Side-chain changes in a minibinder against a cyanobacterial SRPBCC domain-containing protein

A loop phenylalanine, flanked by valine and glutamate in the sequence, was the most distinctive residue of the binding site on the target, an SRPBCC domain-containing protein from Cyanophyceae. The site also included strands and a helical surface bearing methionines, alanines and glutamates. All structures and binding outcomes described here were computed, and none was measured.

Target sequence: MNTSSEDPLAIAQEIDIAASCTDVWQVLSDLAAHNSWNSAFHVEAAPTPLQPGAQVRICAAPDTDQARVFTAEILDVVAPTLLSWRGGQPGVFEGIHRFELYELEPQQTRLVNRETFSGEMAAEVLQMSRAALTAEFDVFNQALKHNVESVYG

Starting binder, 91 residues: SRRRAVRRIARHVIYLIRSPSDEGDRRDAADEIRSYLKRERRSIARAYRRRGGDPRELRELLRLLDELARLAERFLRVARRFQRRRRRRRR

Folding the sequences together gives this model.
């Protein structure tokens, strides 16, 4: 359910998960375990410990001939509600990716999967890539929901 | 479908432009992007002709690929300019 008009510098997709924020957080924040369920991207190197300033290596389009690895920097680790990182090229095209968890009820969490973009090229790149990135956000959201509900439901 | 193909190709180009960390990597990315889009253009055109597809749809798809190529070239030029600006500020 996305109610805002299209922001030229942001993408946000929501999903409701039948689990507590703590349970969702345990799956979301265990970056080393993502590859068992996360069909949207793979984690090639998870930071230990998970903390602001640490680096994570992410493989987009995993298991395809288009696979591409890039590095992101962890910004926020606020259990059980906020995980965020930044990636890209400062000044040119950089994204701050936020996974926000909101308690709707004790066993009902809303995930907002959001990325805000900045840099000289951000609006133009998003104009061409919004549909692809939105689809990837939805794939991630569905995969997380499915895994959490299978483990804790 | 036309939208699925463009989406797939745009995603790959976006990841190629986001990956480089230095000037050499950016130059390699530019060559890789140009080669990739050239191959995709030829592949799509051949597949479309074999199945007898609507020439108007093919023309529109190839135009979108050209737009994506121009975007990638602009991106790499801007990235190079920012790298030069940062070097000048640090001197």

The arginine-rich binder met the target mainly through helices 1 and 3. Each candidate was made from the best design so far, called the reference, and compared with it.

The first candidate, R8Q/V78I, was predicted to bind worse than the starting design. Position 8 in helix 1 only grazed target Q66 with either side chain. In helix 3, the larger I78 kept the packing on target E120 and M121 and reached V92, while binder R7 lost target A132 and binder F75 lost target V125. New contacts also formed elsewhere, so the loss had no clear explanation.

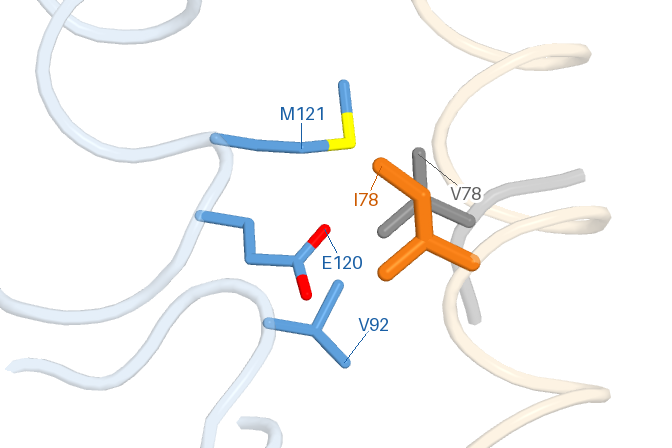
V78I beside target V92, E120 and M121, with the old side chain gray, the new one orange and target residues blue. The close-ups each come from a single predicted structure, whose polar contacts are dashed; the text goes by what most predictions agree on, which may be fewer bonds.

With R18S/V78I, predicted binding was far weaker, and the binder could not be placed reliably. In the reference, R18 of helix 1 lay against target F93 and formed a salt bridge with E115. Serine has neither the reach nor the charge for this, a plausible cause, although the mutation was not tested alone.

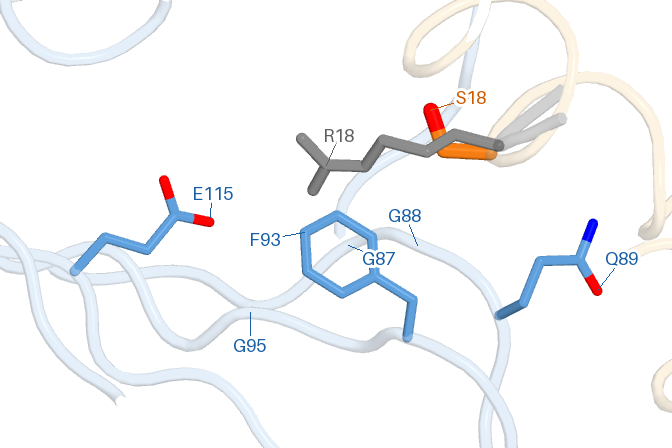
R18S among target residues including Q89, F93 and E115.

S19G/F75L was strongly disfavored by the calculation, which gave no dependable bound structure. Binder S19 had only brushed target R68 and V69, whereas F75 in helix 3 had rested on target Q89, V92, F93, M121 and V125. Leucine may have filled this largely nonpolar patch poorly, and glycine may have loosened helix 1.

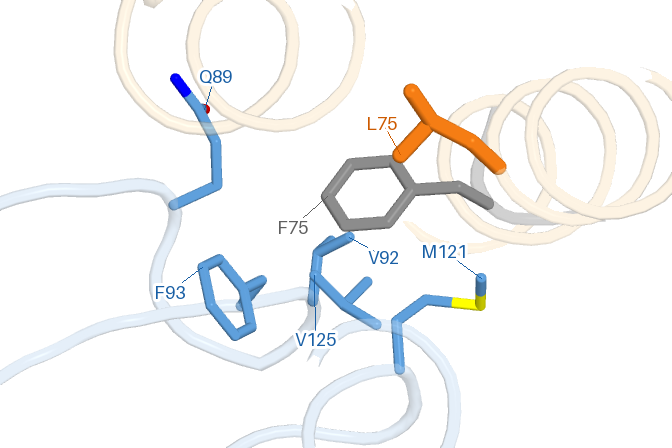
F75L with target Q89, V92, F93, M121 and V125.

I17M/V78T scored about level with the reference and was not kept. Binder M17 preserved the backbone hydrogen bond to target Q89 and added packing on V125. Binder T78, branched like valine, kept target E120 and M121 and also touched V92. The added contacts brought no net predicted benefit.

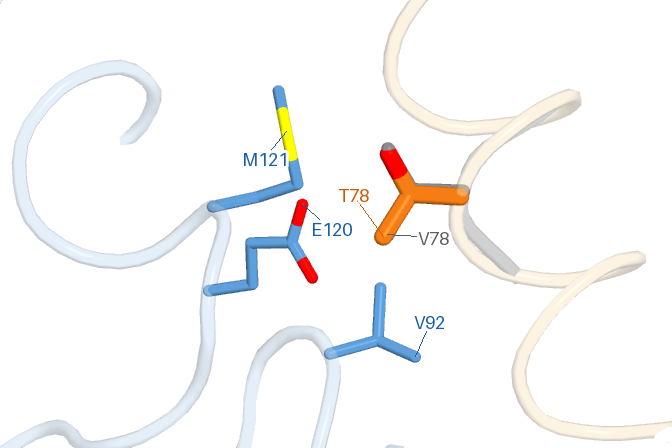
V78T next to target V92, E120 and M121.

L71D/R81N was predicted to bind much worse, and its position on the target was uncertain. In helix 3, L71 had packed against target E124, V125 and M128, and R81 had paired with target E120. The mutations put a negative charge beside an acidic and nonpolar surface and removed a complementary positive one; either could have been costly.

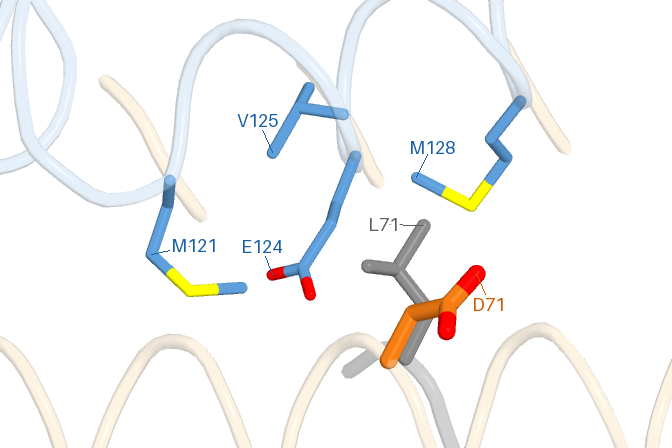
L71D with target M121, E124, V125 and M128.

For S21E/F82H, predicted binding was stronger, and this candidate became the reference. In the binder loop after helix 1, S21 had lacked a steady partner, but E21 hydrogen-bonded to target T71. In helix 3, H82 retained the ring packing on target G91 and V92 and added hydrogen bonds to the G91 backbone and E120. The backbone bond to target Q89 moved from binder I17 to P20, and binder F75 lost target F93 and V125. The new polar contacts probably helped, though the mutations' shares could not be separated.

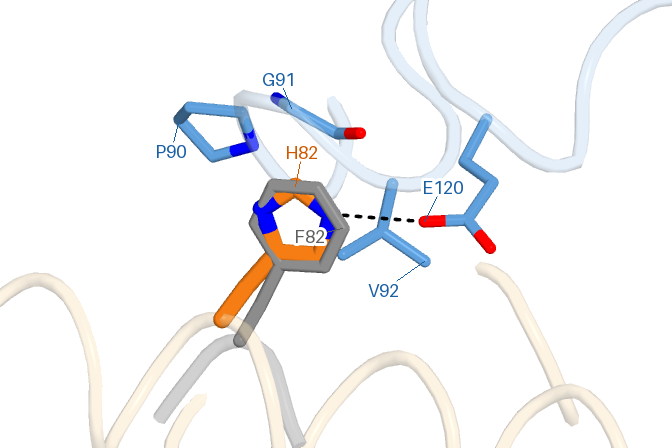
F82H beside target P90, G91, V92 and E120.

R8D/A79G was inferior to the new reference by the score. Binder D8 gave up a marginal contact with target Q66, and G79, like the alanine before it, only skimmed the target loop at V92. These small changes explained little, though glycine may have destabilized helix 3.

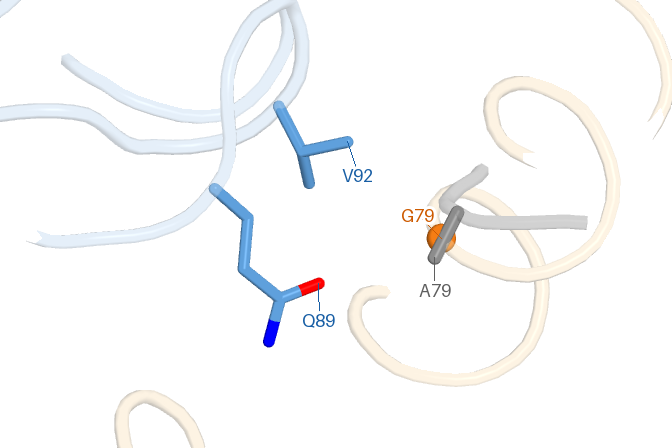
A79G near target Q89 and V92.

E21D/F75Q weakened predicted binding greatly and left no trustworthy model of the complex. Aspartate shortened the binder side chain that had reached target T71, while glutamine put a polar amide in place of the ring lying on target Q89, V92 and M121. Lost nonpolar packing was a reasonable explanation, but this pair did not isolate it.

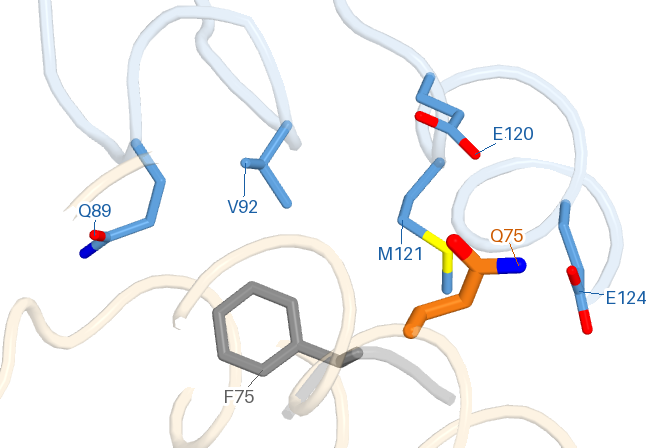
F75Q, laid onto the earlier design's pose, with target Q89, V92, E120, M121 and E124.

The I17V/L68R candidate was disfavored by the calculation. Binder V17 gained packing on target F93, and the arginine at binder position 68 still lay against target M128. Elsewhere, binder R7 lost target A131 and binder P20 lost its bond to target Q89. A charged residue may have suited the methionine less well than leucine, but the contacts did not settle the cause.

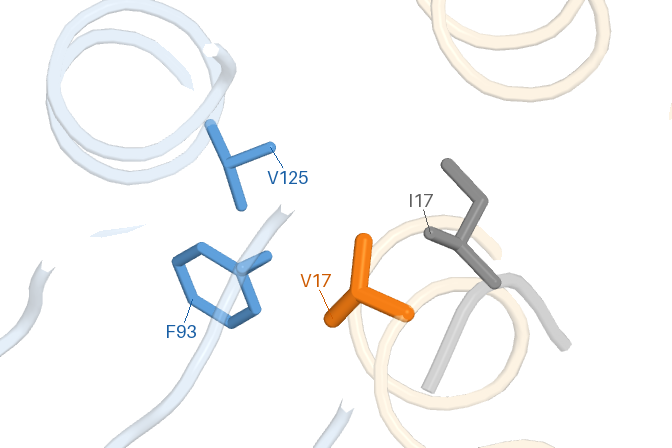
I17V with target F93 and V125.

R8Y/L71P was far inferior by the score, with no well-defined binding arrangement. Binder R8 had been peripheral, whereas L71 had sat on target E124, V125 and M128. Proline lacks the backbone amide hydrogen that a helix relies on, so it may have distorted helix 3 besides removing the leucine.

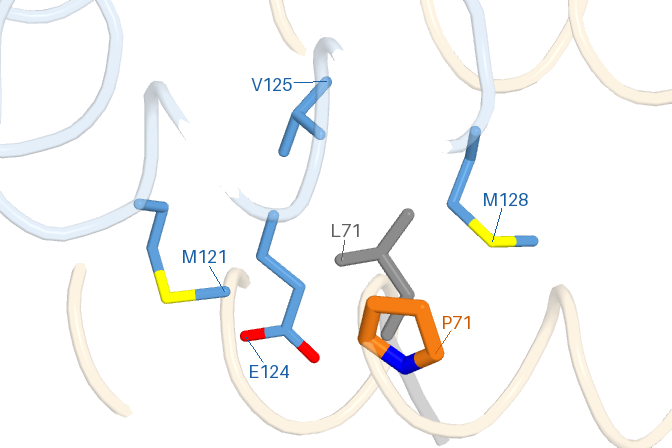
L71P beside target M121, E124, V125 and M128.

E21D/R86E left predicted binding essentially unchanged, and the reference stood. Binder D21 lost the hydrogen bond to target T71 and merely approached R57, while binder E86 lost a faint contact with target P90. Binder F75 regained target F93 and V125, perhaps in compensation. The tolerance of E21D here suggested that the T71 bond was dispensable and that F75Q had driven the earlier loss with E21D/F75Q.

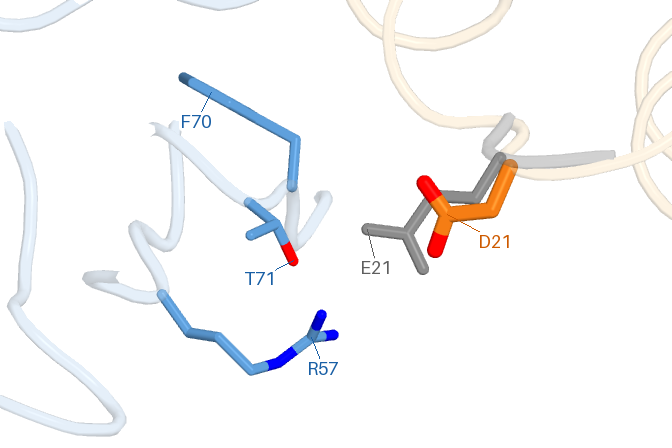
E21D near target R57, F70 and T71.

R18K/E21F was predicted to bind worse. Although still positive, binder K18 packed on target F70 instead of F93 and made no salt bridge with E115. Binder F21 exchanged the bond to target T71 for packing on Q89, which lost its hydrogen bonds to binder P20 and R26. Charge alone apparently did not reproduce arginine's contacts, but either mutation could have caused the decline.

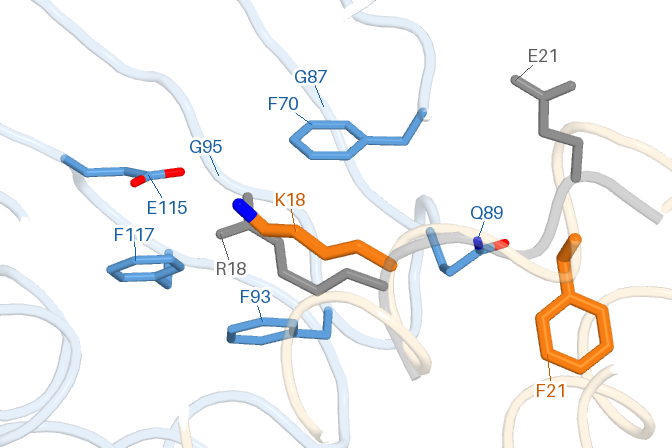
R18K/E21F among target residues including F70, Q89, F93 and E115.

With F75L/A79V, predicted binding was much weaker. Binder L75 packed on target M121 and V125 but no longer on Q89 and V92, which the enlarged binder V79 now contacted. Binder I14 also lost target V125. Both candidates containing F75L had fared very poorly, suggesting that aliphatic side chains could not replace an aromatic ring spanning the target's loop and helix.

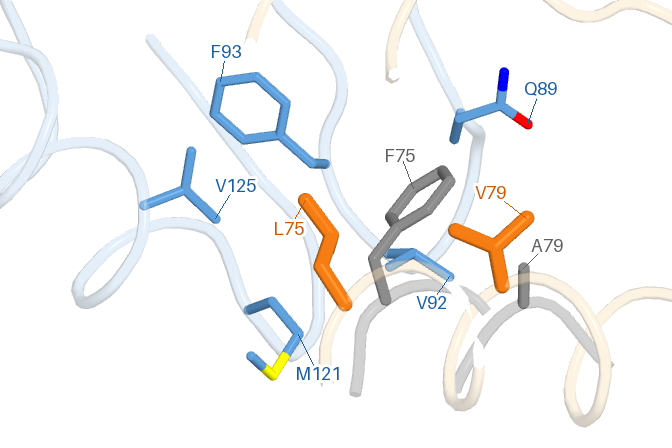
F75L/A79V with target Q89, V92, F93, M121 and V125.

R7L/A10T was favored by the calculation and was carried forward as the reference. In helix 1, L7 kept arginine's packing on target A131 and A132, a nonpolar surface that plausibly suited leucine better. Binder A10 had hardly reached target M128, whereas T10 settled against S129 and A132. Binder F75 recovered target F93 and V125, binder I14 lost V125, and the bond to target Q89 returned from binder P20 to I17. Neither mutation could be credited separately.

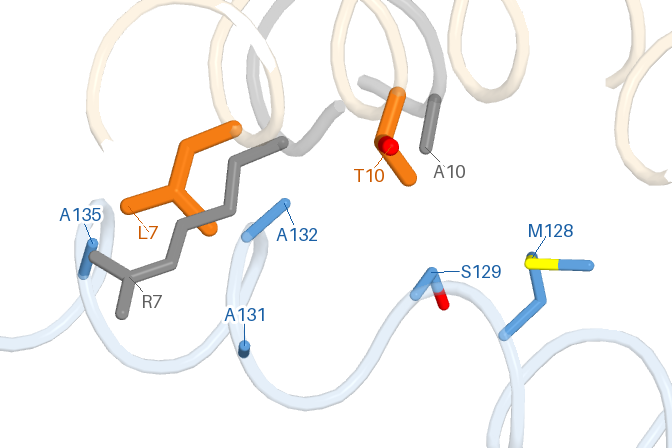
R7L/A10T beside target M128, S129, A131, A132 and A135.

Against this reference, R11K/Y36M gave weaker predicted binding. Binder K11 maintained the packing and salt bridge with target E136 but lacked arginine's hydrogen bond to Q66. In helix 2, M36 also lost the bond that tyrosine had made to target Q66. Depriving this glutamine of polar partners was the likely cost.

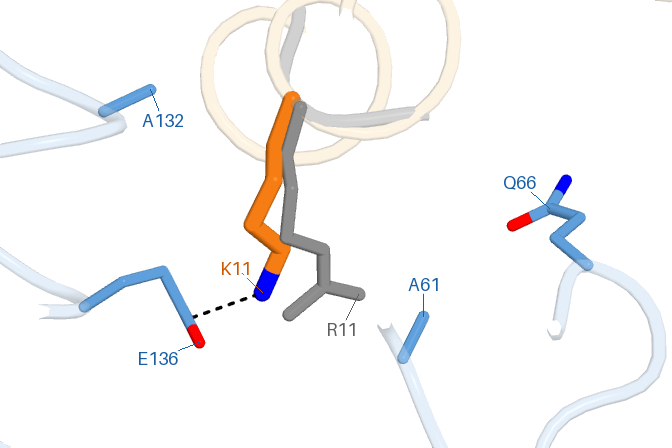
R11K with target A61, Q66, A132 and E136.

T10Y/H82Q was heavily disfavored by the calculation. Binder Y10 lay on target M128 rather than S129 and A132, perhaps because it was too bulky for threonine's place. Binder Q82 kept the hydrogen bond to target E120 and the contact with V92, but lost histidine's packing on G91. Both changes may have contributed.

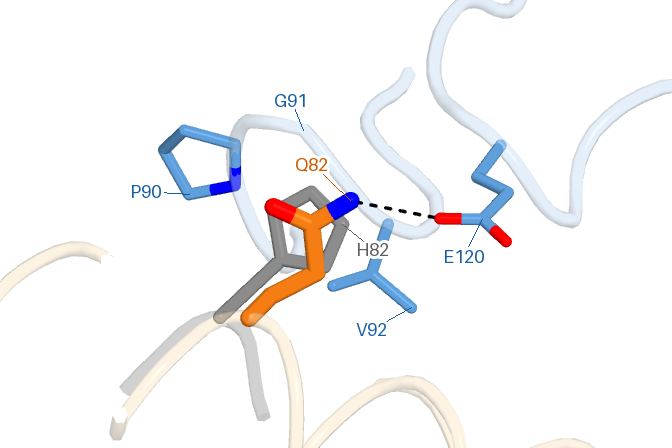
H82Q next to target P90, G91, V92 and E120.

T10F/E21Q was inferior by the score. Like tyrosine, binder F10 left target S129 and A132 for M128, and binder Q21 had no lasting contact in place of the bond to target T71. Because losing that bond had been tolerated before, the ring at position 10 was the likelier cause, though it was not isolated.

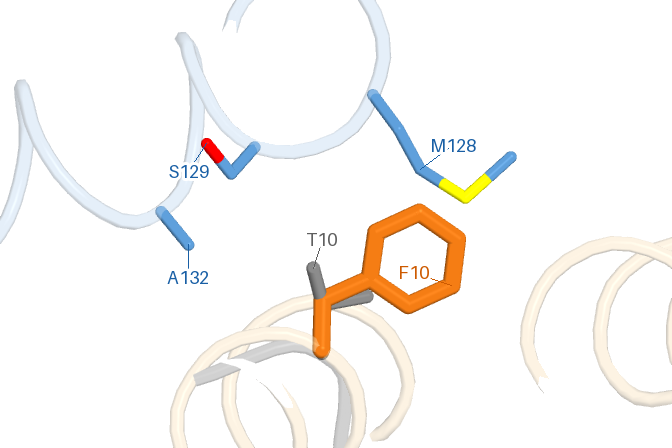
T10F near target M128, S129 and A132.

The best design overall carried R7L/A10T/S21E/F82H. It was predicted to bind far better than the starting design, and its interface was modelled with confidence.

Final sequence: SRRRAVLRITRHVIYLIRSPEDEGDRRDAADEIRSYLKRERRSIARAYRRRGGDPRELRELLRLLDELARLAERFLRVARRHQRRRRRRRR

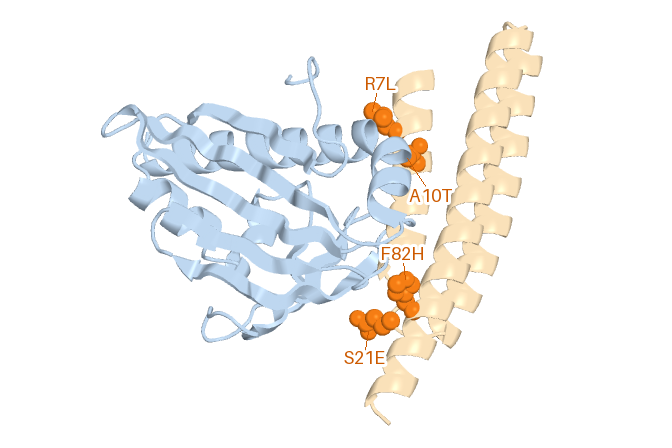
The whole final complex, with the target pale blue, the binder pale orange and the side chains that differ from the start as orange spheres.

Taken together, the predictions favored a nonpolar core on binder helix 3: phenylalanine at 75 across target Q89, V92, F93, M121 and V125, and leucine at 71 against target V125 and M128. Around it they favored long polar side chains, with binder R18 on target F93 and E115, binder R11 on target E136 and Q66, and binder Y36 also on Q66. Salt bridges from binder E32, R74 and R81 to target R68, E124 and E120, respectively, completed the modelled rim. The gains came with leucine at 7 and a compact threonine at 10 facing the target's alanine-rich helix, and with glutamate at 21 together with histidine at 82, a ring able both to pack and to hydrogen-bond.

Candidates were most disfavored when they removed the ring at binder position 75, put aspartate or proline at 71, shortened 18 to serine, or combined tyrosine at 10 with glutamine at 82. Smaller losses accompanied lysine at 11 or 18, phenylalanine at 10, arginine at 68 and glycine at 79, while positions 17, 21, 78 and 86 tolerated some substitutions. Because mutations always came in pairs, these preferences remained inferences about single positions. Overall, the predictions favored side chains matched in size and polarity to the facing surface over those that merely added contacts.